Point mutations in a minibinder against an actinomycete flavin reductase

The site on this flavin reductase from Actinomycetota posed the problem of gripping a largely polar surface. Its strands and loops, with a short stretch of helix, presented histidines, arginines, acidic residues and backbone groups, but few large hydrophobic side chains. A binder covering such a surface has to make up for the water it displaces.

Target sequence: MTAIDHNARKAPHPDAGPAEVSPAELREAMGHFATGVTVITSVDACGEPVGTTANAVTSLSLDPPLVLVCFDLNSSTLAAIRGHGAFAVNVLGHRQRHLSANFARRGLSAVWDEVRHHRGPTGSPRLADVIAVIECTVEHALPGGDHEIVIGRVRHVATGGEDGTPLLFWRGRYASIDGQLSA

Starting binder, 71 residues: MKNFTEEEKKKIEKFYKNIPDNAKEFLEFALEDADKETPEVAKKMIAGTMAYIKRKMKRLQKRGQKEAEQN

In silico complex, binder last:
């Protein structure tokens, strides 16, 4: 027998040491998953616009229509969303790299003076010239490590822009579509 | 402005006349989008945009008054 110590033949997995994936390893691997780029917008308690660049955005459900966005717990846009109860997902076009860069920087209130925008039907800012906008009310918010998952119920959508070509993010760099593959 | 009553149009036009040119662009953009919406949605969009413009103008006016008083 053989049941004699079949545990000894299952050598311990290398989980006996510090084998966790580092943040750098995860960031590198996830960087190979190309994404679009968005600016998530909302309104703070004073009625002023807020926004942050995000690419951790996904469709969640068609019925009911849900999306989700992941925010750093320290995000001022997340704090505003909690109070406002709504947000807009502004999907950026390839010519809008400057907006992505500007909204990725913390504390730049002056960025709002340099971009055309208006309030959408949820009261959330819609940015000009985006390729799509998805306006949501907050459905749920869930913890996710150092982030919060915000599930949005989609209330209004619009697509626009004659070009429609998206801004992409891949391997830590902005990119655009060079061509389309045949079916 | 197909989504607005004549009274609402008059209020919007008066507001438009009395705001600076850079604020006119924001309102023009909102009005263009509002034409693509239902009347209820359009009304919310324009009201929110006008309120934002009013707040922004009020802050600029206060800053100008402080500068003039200090000179």
């Amino acid at each position: 027998m053989t049941a004699i110590d079949h545990n000894a033949r299952k050598a311990p997995h290398p989980d006996a040491g510090p084998a966790e994936v580092s943040p750098a390893e995860l960031r590198e691997a996830m960087g190979h998953f190309a994404t679009g780029v968005t600016v998530i917008t909302s309104v703070d308690a004073c009625g002023e616009p807020v926004g942050t660049t995000a690419n951790a955005v996904t469709s969640l459900s068609l019925d009911p229509p849900l999306v989700l966005v992941c925010f750093d717990l320290n995000s001022s846009t997340l704090a505003a969303i909690r109070g406002h109860g709504a947000f807009a997902v502004n999907v950026l076009g390839h010519r809008q790299r400057h907006l992505s860069a500007n909204f990725a920087r913390r504390g730049l209130s002056a960025v709002w003076d340099e971009v055309r925008h208006h309030r959408g039907p949820t009261g959330s800012p819609r940015l000009a010239d985006v390729i799509a906008v998805i306006e949501c009310t907050v459905e749920h918010a869930l913890p996710g490590g150092d982030h919060e998952i915000v599930i949005g119920r989609v209330r209004h959508v619009a697509t626009g822009g004659e070009d429609g070509t998206p801004l992409l993010f891949w391997r830590g760099r902005y990119a655009s579509i060079d061509g389309q593959l045949s079916a | 402005m197909k989504n607005f009553t004549e009274e609402e149009k008059k209020k919007i036009e008066k507001f438009y006349k009395n705001i600076p040119d850079n604020a006119k662009e924001f309102l023009e953009f909102a009005l263009e989008d509002a034409d693509k919406e239902t009347p209820e949605v359009a009304k919310k969009m324009i009201a929110g945009t006008m309120a934002y413009i009013k707040r922004k103008m009020k802050r600029l006016q206060k800053r100008g008054q402080k500068e003039a008083e200090q000179n």

All structures and binding outcomes described here were computed, not measured.

In the starting model, binder helix 2 placed Phe29, Ala30 and Asp33 around target His118. Helix 3 ran from target Pro121, met by binder Val41 and Met45, to target Asp113 and Glu48, which formed salt bridges with binder Lys56 and Arg59, respectively. Each mutant was compared with the parent, the best design up to that point, and only improvements were carried forward.

In silico, Y52V lowered affinity for the target. Binder Tyr52, on helix 3, had rested against target Pro49, His117 and Arg119, whereas the valine mutant could not be placed reliably on the target. A short, branched side chain probably could not cover the same surface as the ring.

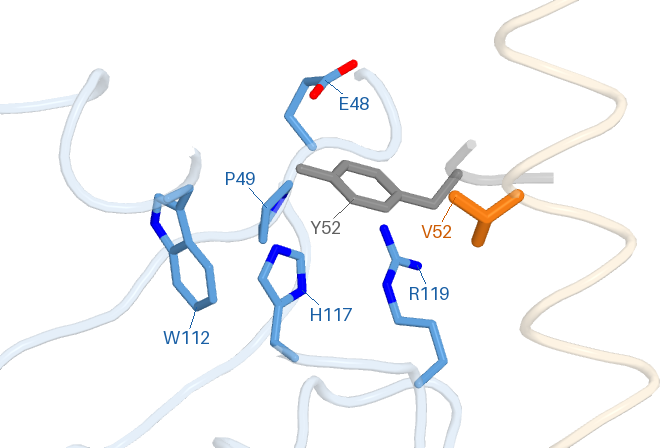
Y52V, with the old side chain in gray, the new one in orange and target residues, including Pro49, His117 and Arg119, in blue. These views use one predicted model apiece and draw its polar contacts as dashes; some don't hold up in repeat predictions, and the text doesn't count them.

Predicted affinity was flat for G48E. Binder Gly48 on helix 3 had only grazed target Arg119, and the glutamate packed against it. Contacts elsewhere shifted in ways that may have cancelled out: binder Asp33 replaced Glu37 as the salt-bridge partner of target Arg126, and binder Thr49 and Tyr52 lost their contacts with target Arg119.

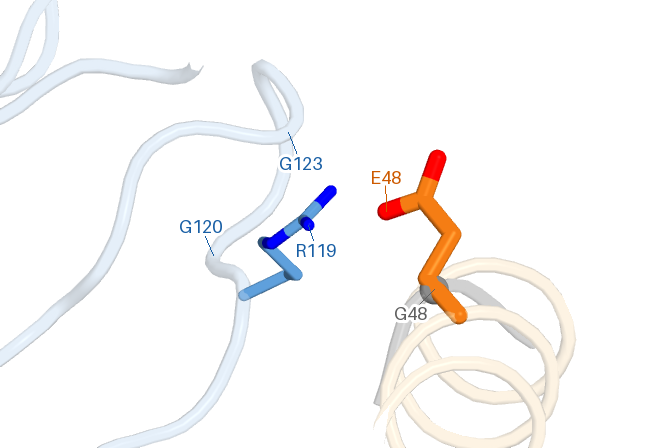
G48E beside target Arg119, Gly120 and Gly123.

When F26D was introduced, the computed verdict for binding was a large improvement. Binder Phe26 on helix 2 had made only glancing contact with target residues Val115 to His118. The aspartate settled against target His117 and hydrogen-bonded to its backbone, while binder Glu25 gained contact with target Arg116. A small polar group apparently suited this strand better than a bulky ring unable to form that bond. This mutant became the parent.

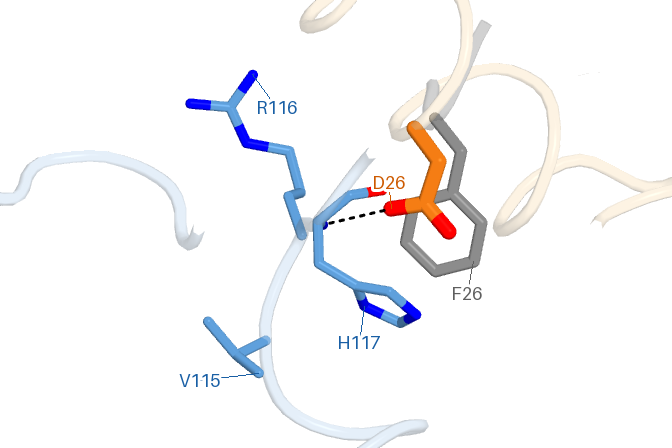
F26D beside target Val115, Arg116 and His117.

In the models, M45R sharply lowered affinity. Binder Met45 on helix 3 had lain across target Gly120 and Pro121, and with arginine no dependable binding arrangement emerged. A charged group may be a poor match for glycine and proline, which offer it no counter-charge.

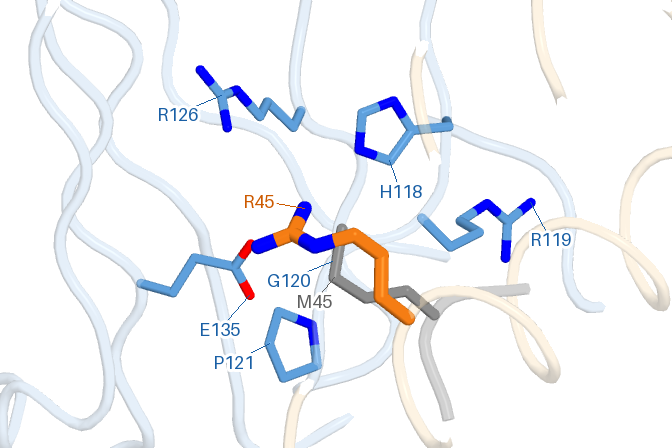
M45R near target Gly120, Pro121 and Arg126.

Predicted affinity went up with N22K. Binder Asn22 on helix 2 had lacked a consistent partner, but the lysine reached target Asp113 and hydrogen-bonded to the backbone of target Trp112 and Val115. Its length and positive charge plausibly suited the carbonyl oxygens at the end of this acidic target helix. The mutant, carrying F26D and N22K, became the parent.

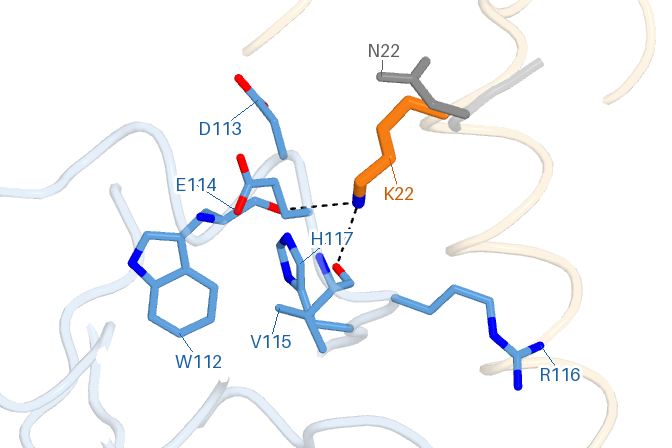
N22K beside target Trp112, Asp113 and Val115.

When E8Q was introduced, the modelled verdict for binding was no change. Neither glutamate nor glutamine at this position on binder helix 1 engaged the target, so removing the charge cost no contact.

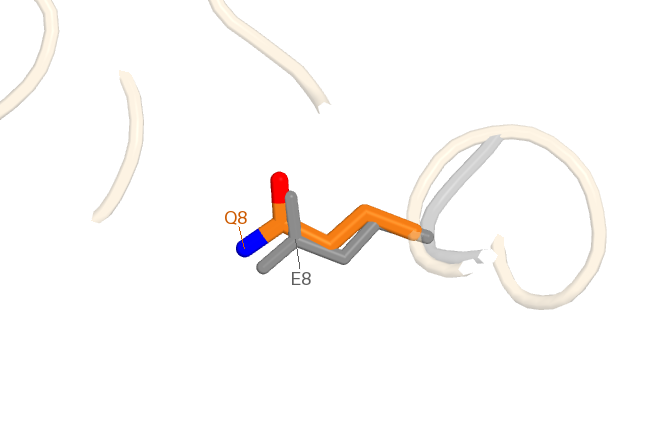
E8Q, with no target residue near enough to be drawn.

In silico, K11E left affinity about the same. This charge reversal also lay on binder helix 1, and neither side chain made lasting contact with the target.

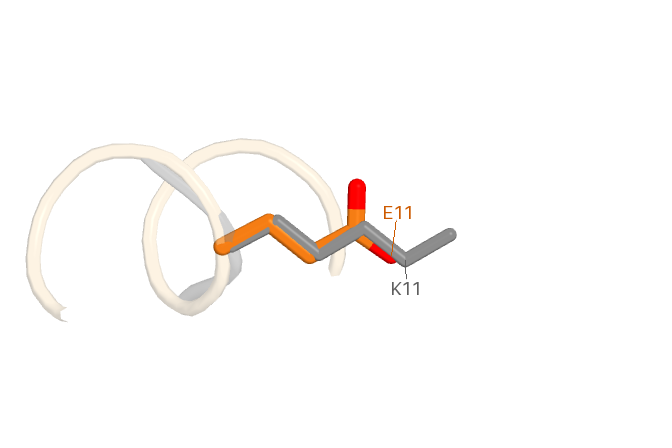
K11E, with no target residue within drawing range.

Predicted affinity fell steeply with D26E. Binder Asp26 had hydrogen-bonded to the backbone of target His117, whereas the glutamate only brushed His117 and His118. Binder Lys22 traded its backbone bonds with target Trp112 and Val115 for bonding to the Asp113 backbone, and binder Glu25 left target Arg116. Because the charge was unchanged, the extra methylene was the likely cause.

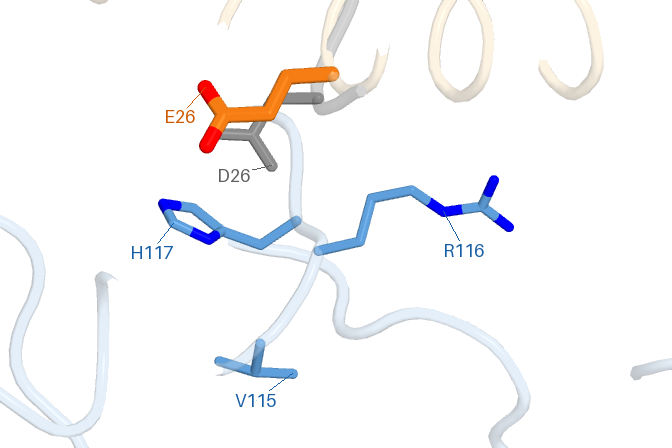
D26E beside target Val115, Arg116 and His117.

With K14E introduced, the computed verdict was essentially unchanged binding. Position 14 on binder helix 1 had no regular target partner as either lysine or glutamate, which probably explained its indifference to charge.

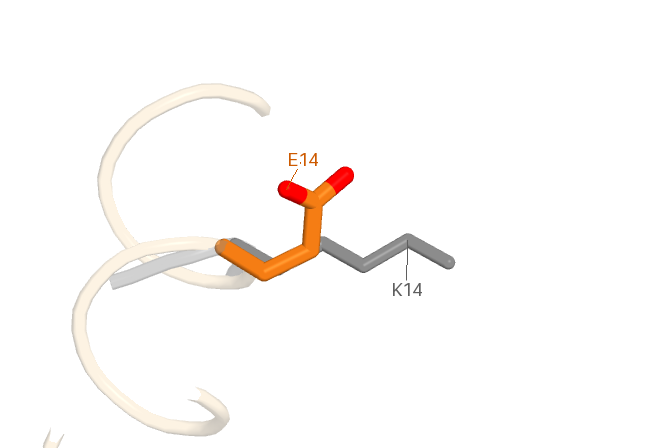
K14E, with no target residue close enough to show.

In the models, I53L did not appreciably alter affinity. Although binder position 53 adjoined Tyr52 on helix 3, neither isoleucine nor its isomer leucine held a contact with the target.

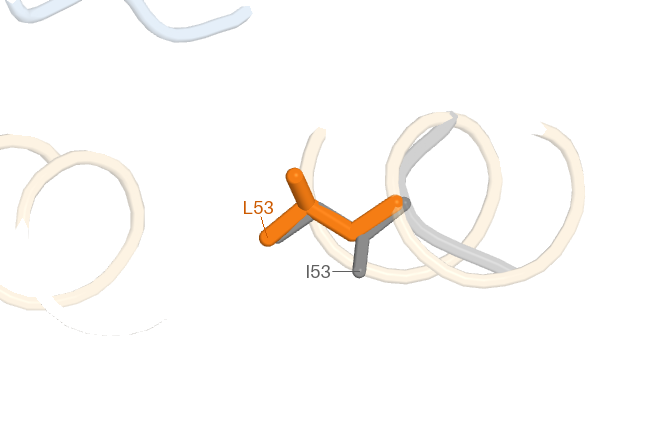
I53L, with no target residue near enough to appear.

Predicted affinity stayed level with D26N. Like binder Asp26, the asparagine lay against target His117 and bonded to its backbone, suggesting that size and hydrogen bonding mattered more here than charge. Binder Lys22 lost its contacts with target Trp112, Asp113 and Val115, and the contacts did not explain why this carried no clear penalty. The parent kept Asp26.

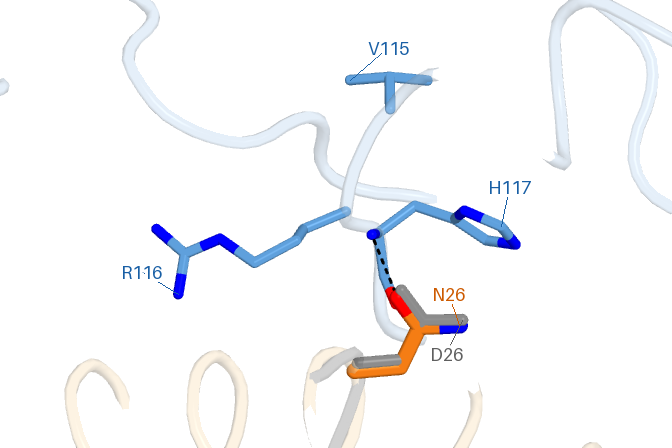
D26N beside target Val115, Arg116 and His117.

When M45A was introduced, the modelled verdict for binding was impairment. Binder Met45 had covered target Gly120 and Pro121, but alanine reached only Gly120. Together with the arginine mutant, this pointed to a need for a side chain both long and nonpolar beside the proline ring.

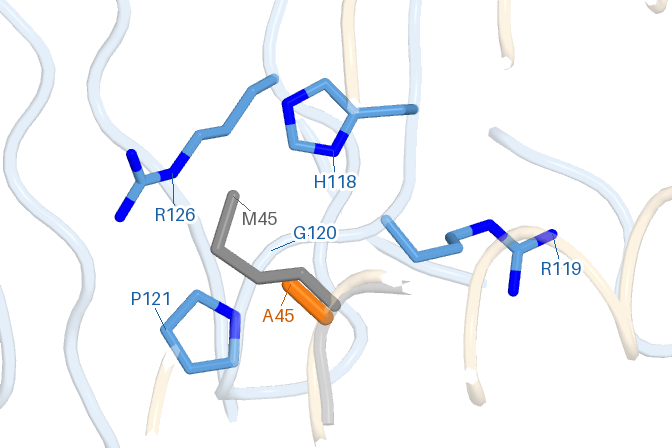
M45A near target Arg119, Gly120 and Pro121.

In silico, E25M made little difference to affinity. On binder helix 2, the methionine leaned on target Arg116 as the glutamate had. That contact may have relied on the aliphatic stem common to both side chains more than on charge.

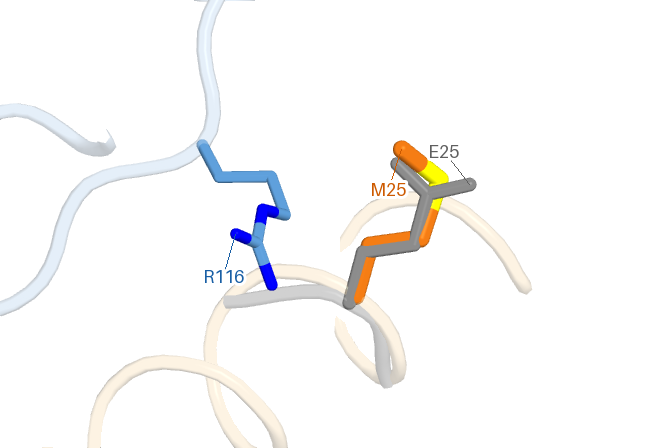
E25M beside target Arg116.

Predicted affinity was far down for Y52L. The leucine kept the contact of binder Tyr52 with target Arg119 but lost those with Pro49 and His117. Hydrophobicity alone seemed insufficient, perhaps because a flat aromatic ring fits better against proline and histidine.

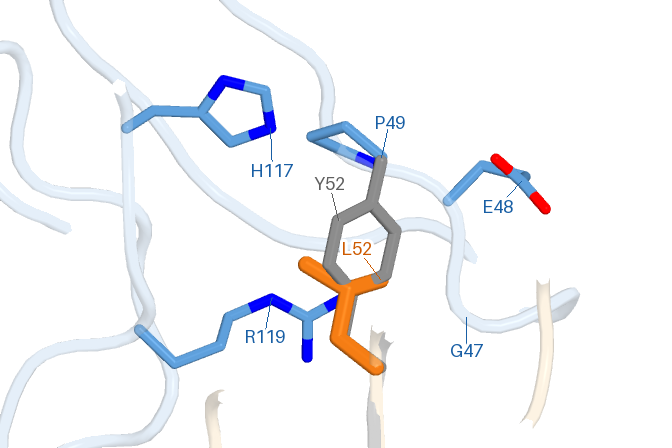
Y52L near target Pro49, His117 and Arg119.

With K22Q introduced, the computed verdict was weaker binding. The glutamine only skimmed target Asp113 and Val115, without the backbone hydrogen bonds that binder Lys22 had made to target Trp112 and Val115. Like the original asparagine, this neutral amide presumably lacked the reach or the charge of lysine.

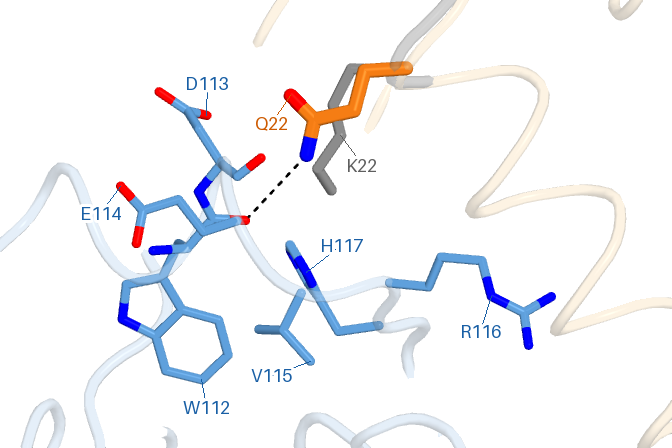
K22Q beside target Trp112, Asp113 and Val115.

In the models, Y52R lowered affinity. Like binder Tyr52, the arginine touched target His117 and Arg119, but it lost target Pro49 and brought its positive charge close to that of Arg119. Both the missing packing and the repulsion may have contributed.

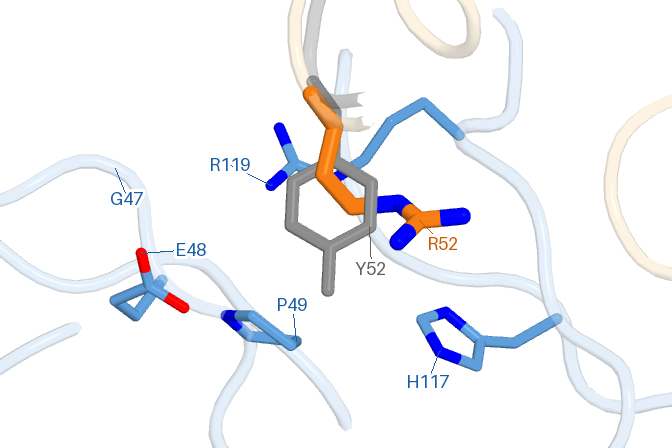
Y52R near target Pro49, His117 and Arg119.

When D26K was introduced, the predicted verdict for binding was severe impairment. The lysine preserved hydrogen bonding from binder position 26 to the backbone of target His117, bonded to that residue's side chain as well and touched target His118. Binder Lys22 lost its target contacts, but it had also done so in D26N, so the contacts alone did not explain the result. Excess length, as with glutamate, or positive charge near target Arg116 may have been responsible.

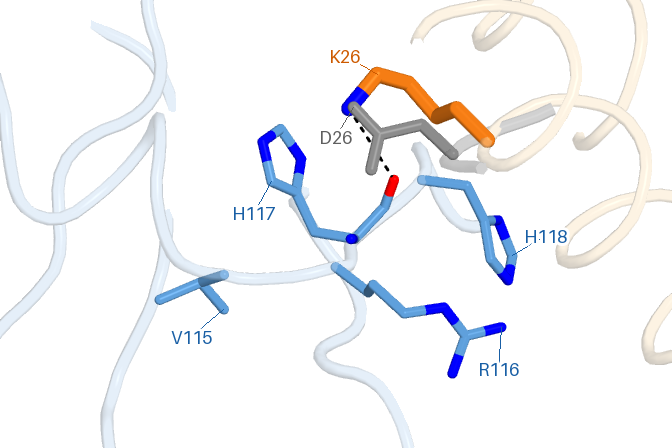
D26K beside target Arg116, His117 and His118.

The best design overall carried F26D and N22K. It was predicted to bind far better than the starting design, and its interface was modelled with confidence.

Final binder sequence: MKNFTEEEKKKIEKFYKNIPDKAKEDLEFALEDADKETPEVAKKMIAGTMAYIKRKMKRLQKRGQKEAEQN

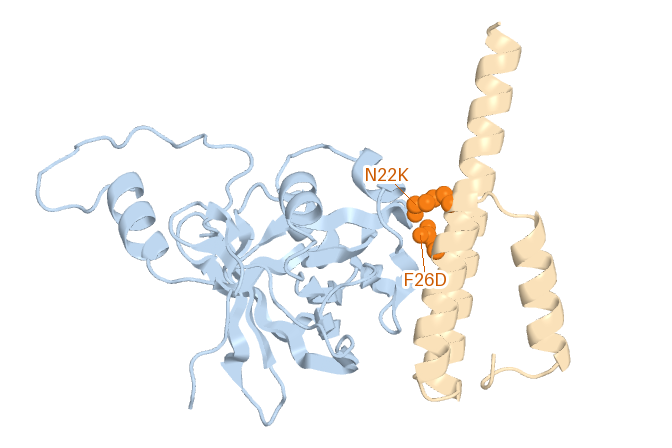
The final complex, with the target in pale blue, the binder in pale orange and the side chains introduced by N22K and F26D as orange spheres.

The predictions favored a binder that met the target backbone with polar side chains of suitable length. Binder position 26 called for a short hydrogen-bonding residue, aspartate or asparagine, against target His117, and position 22 did best with lysine reaching target Trp112 and Val115. On helix 3, the preferred residues were the long, nonpolar Met45 over target Gly120 and Pro121, and the aromatic Tyr52 across target Pro49, His117 and Arg119. Binder Phe29, Asp33 and Thr49 around target His118 also formed part of the modelled interface, as did salt bridges from binder Glu32, Asp33, Lys56 and Arg59, although none of these positions was varied.

The predictions argued against long or bulky side chains at binder position 26, neutral amides at 22, alanine or arginine at 45, and branched aliphatic residues or arginine at 52. The charge changes on helix 1, and the mutations tried at positions 25, 48 and 53, offered no expected gain in binding.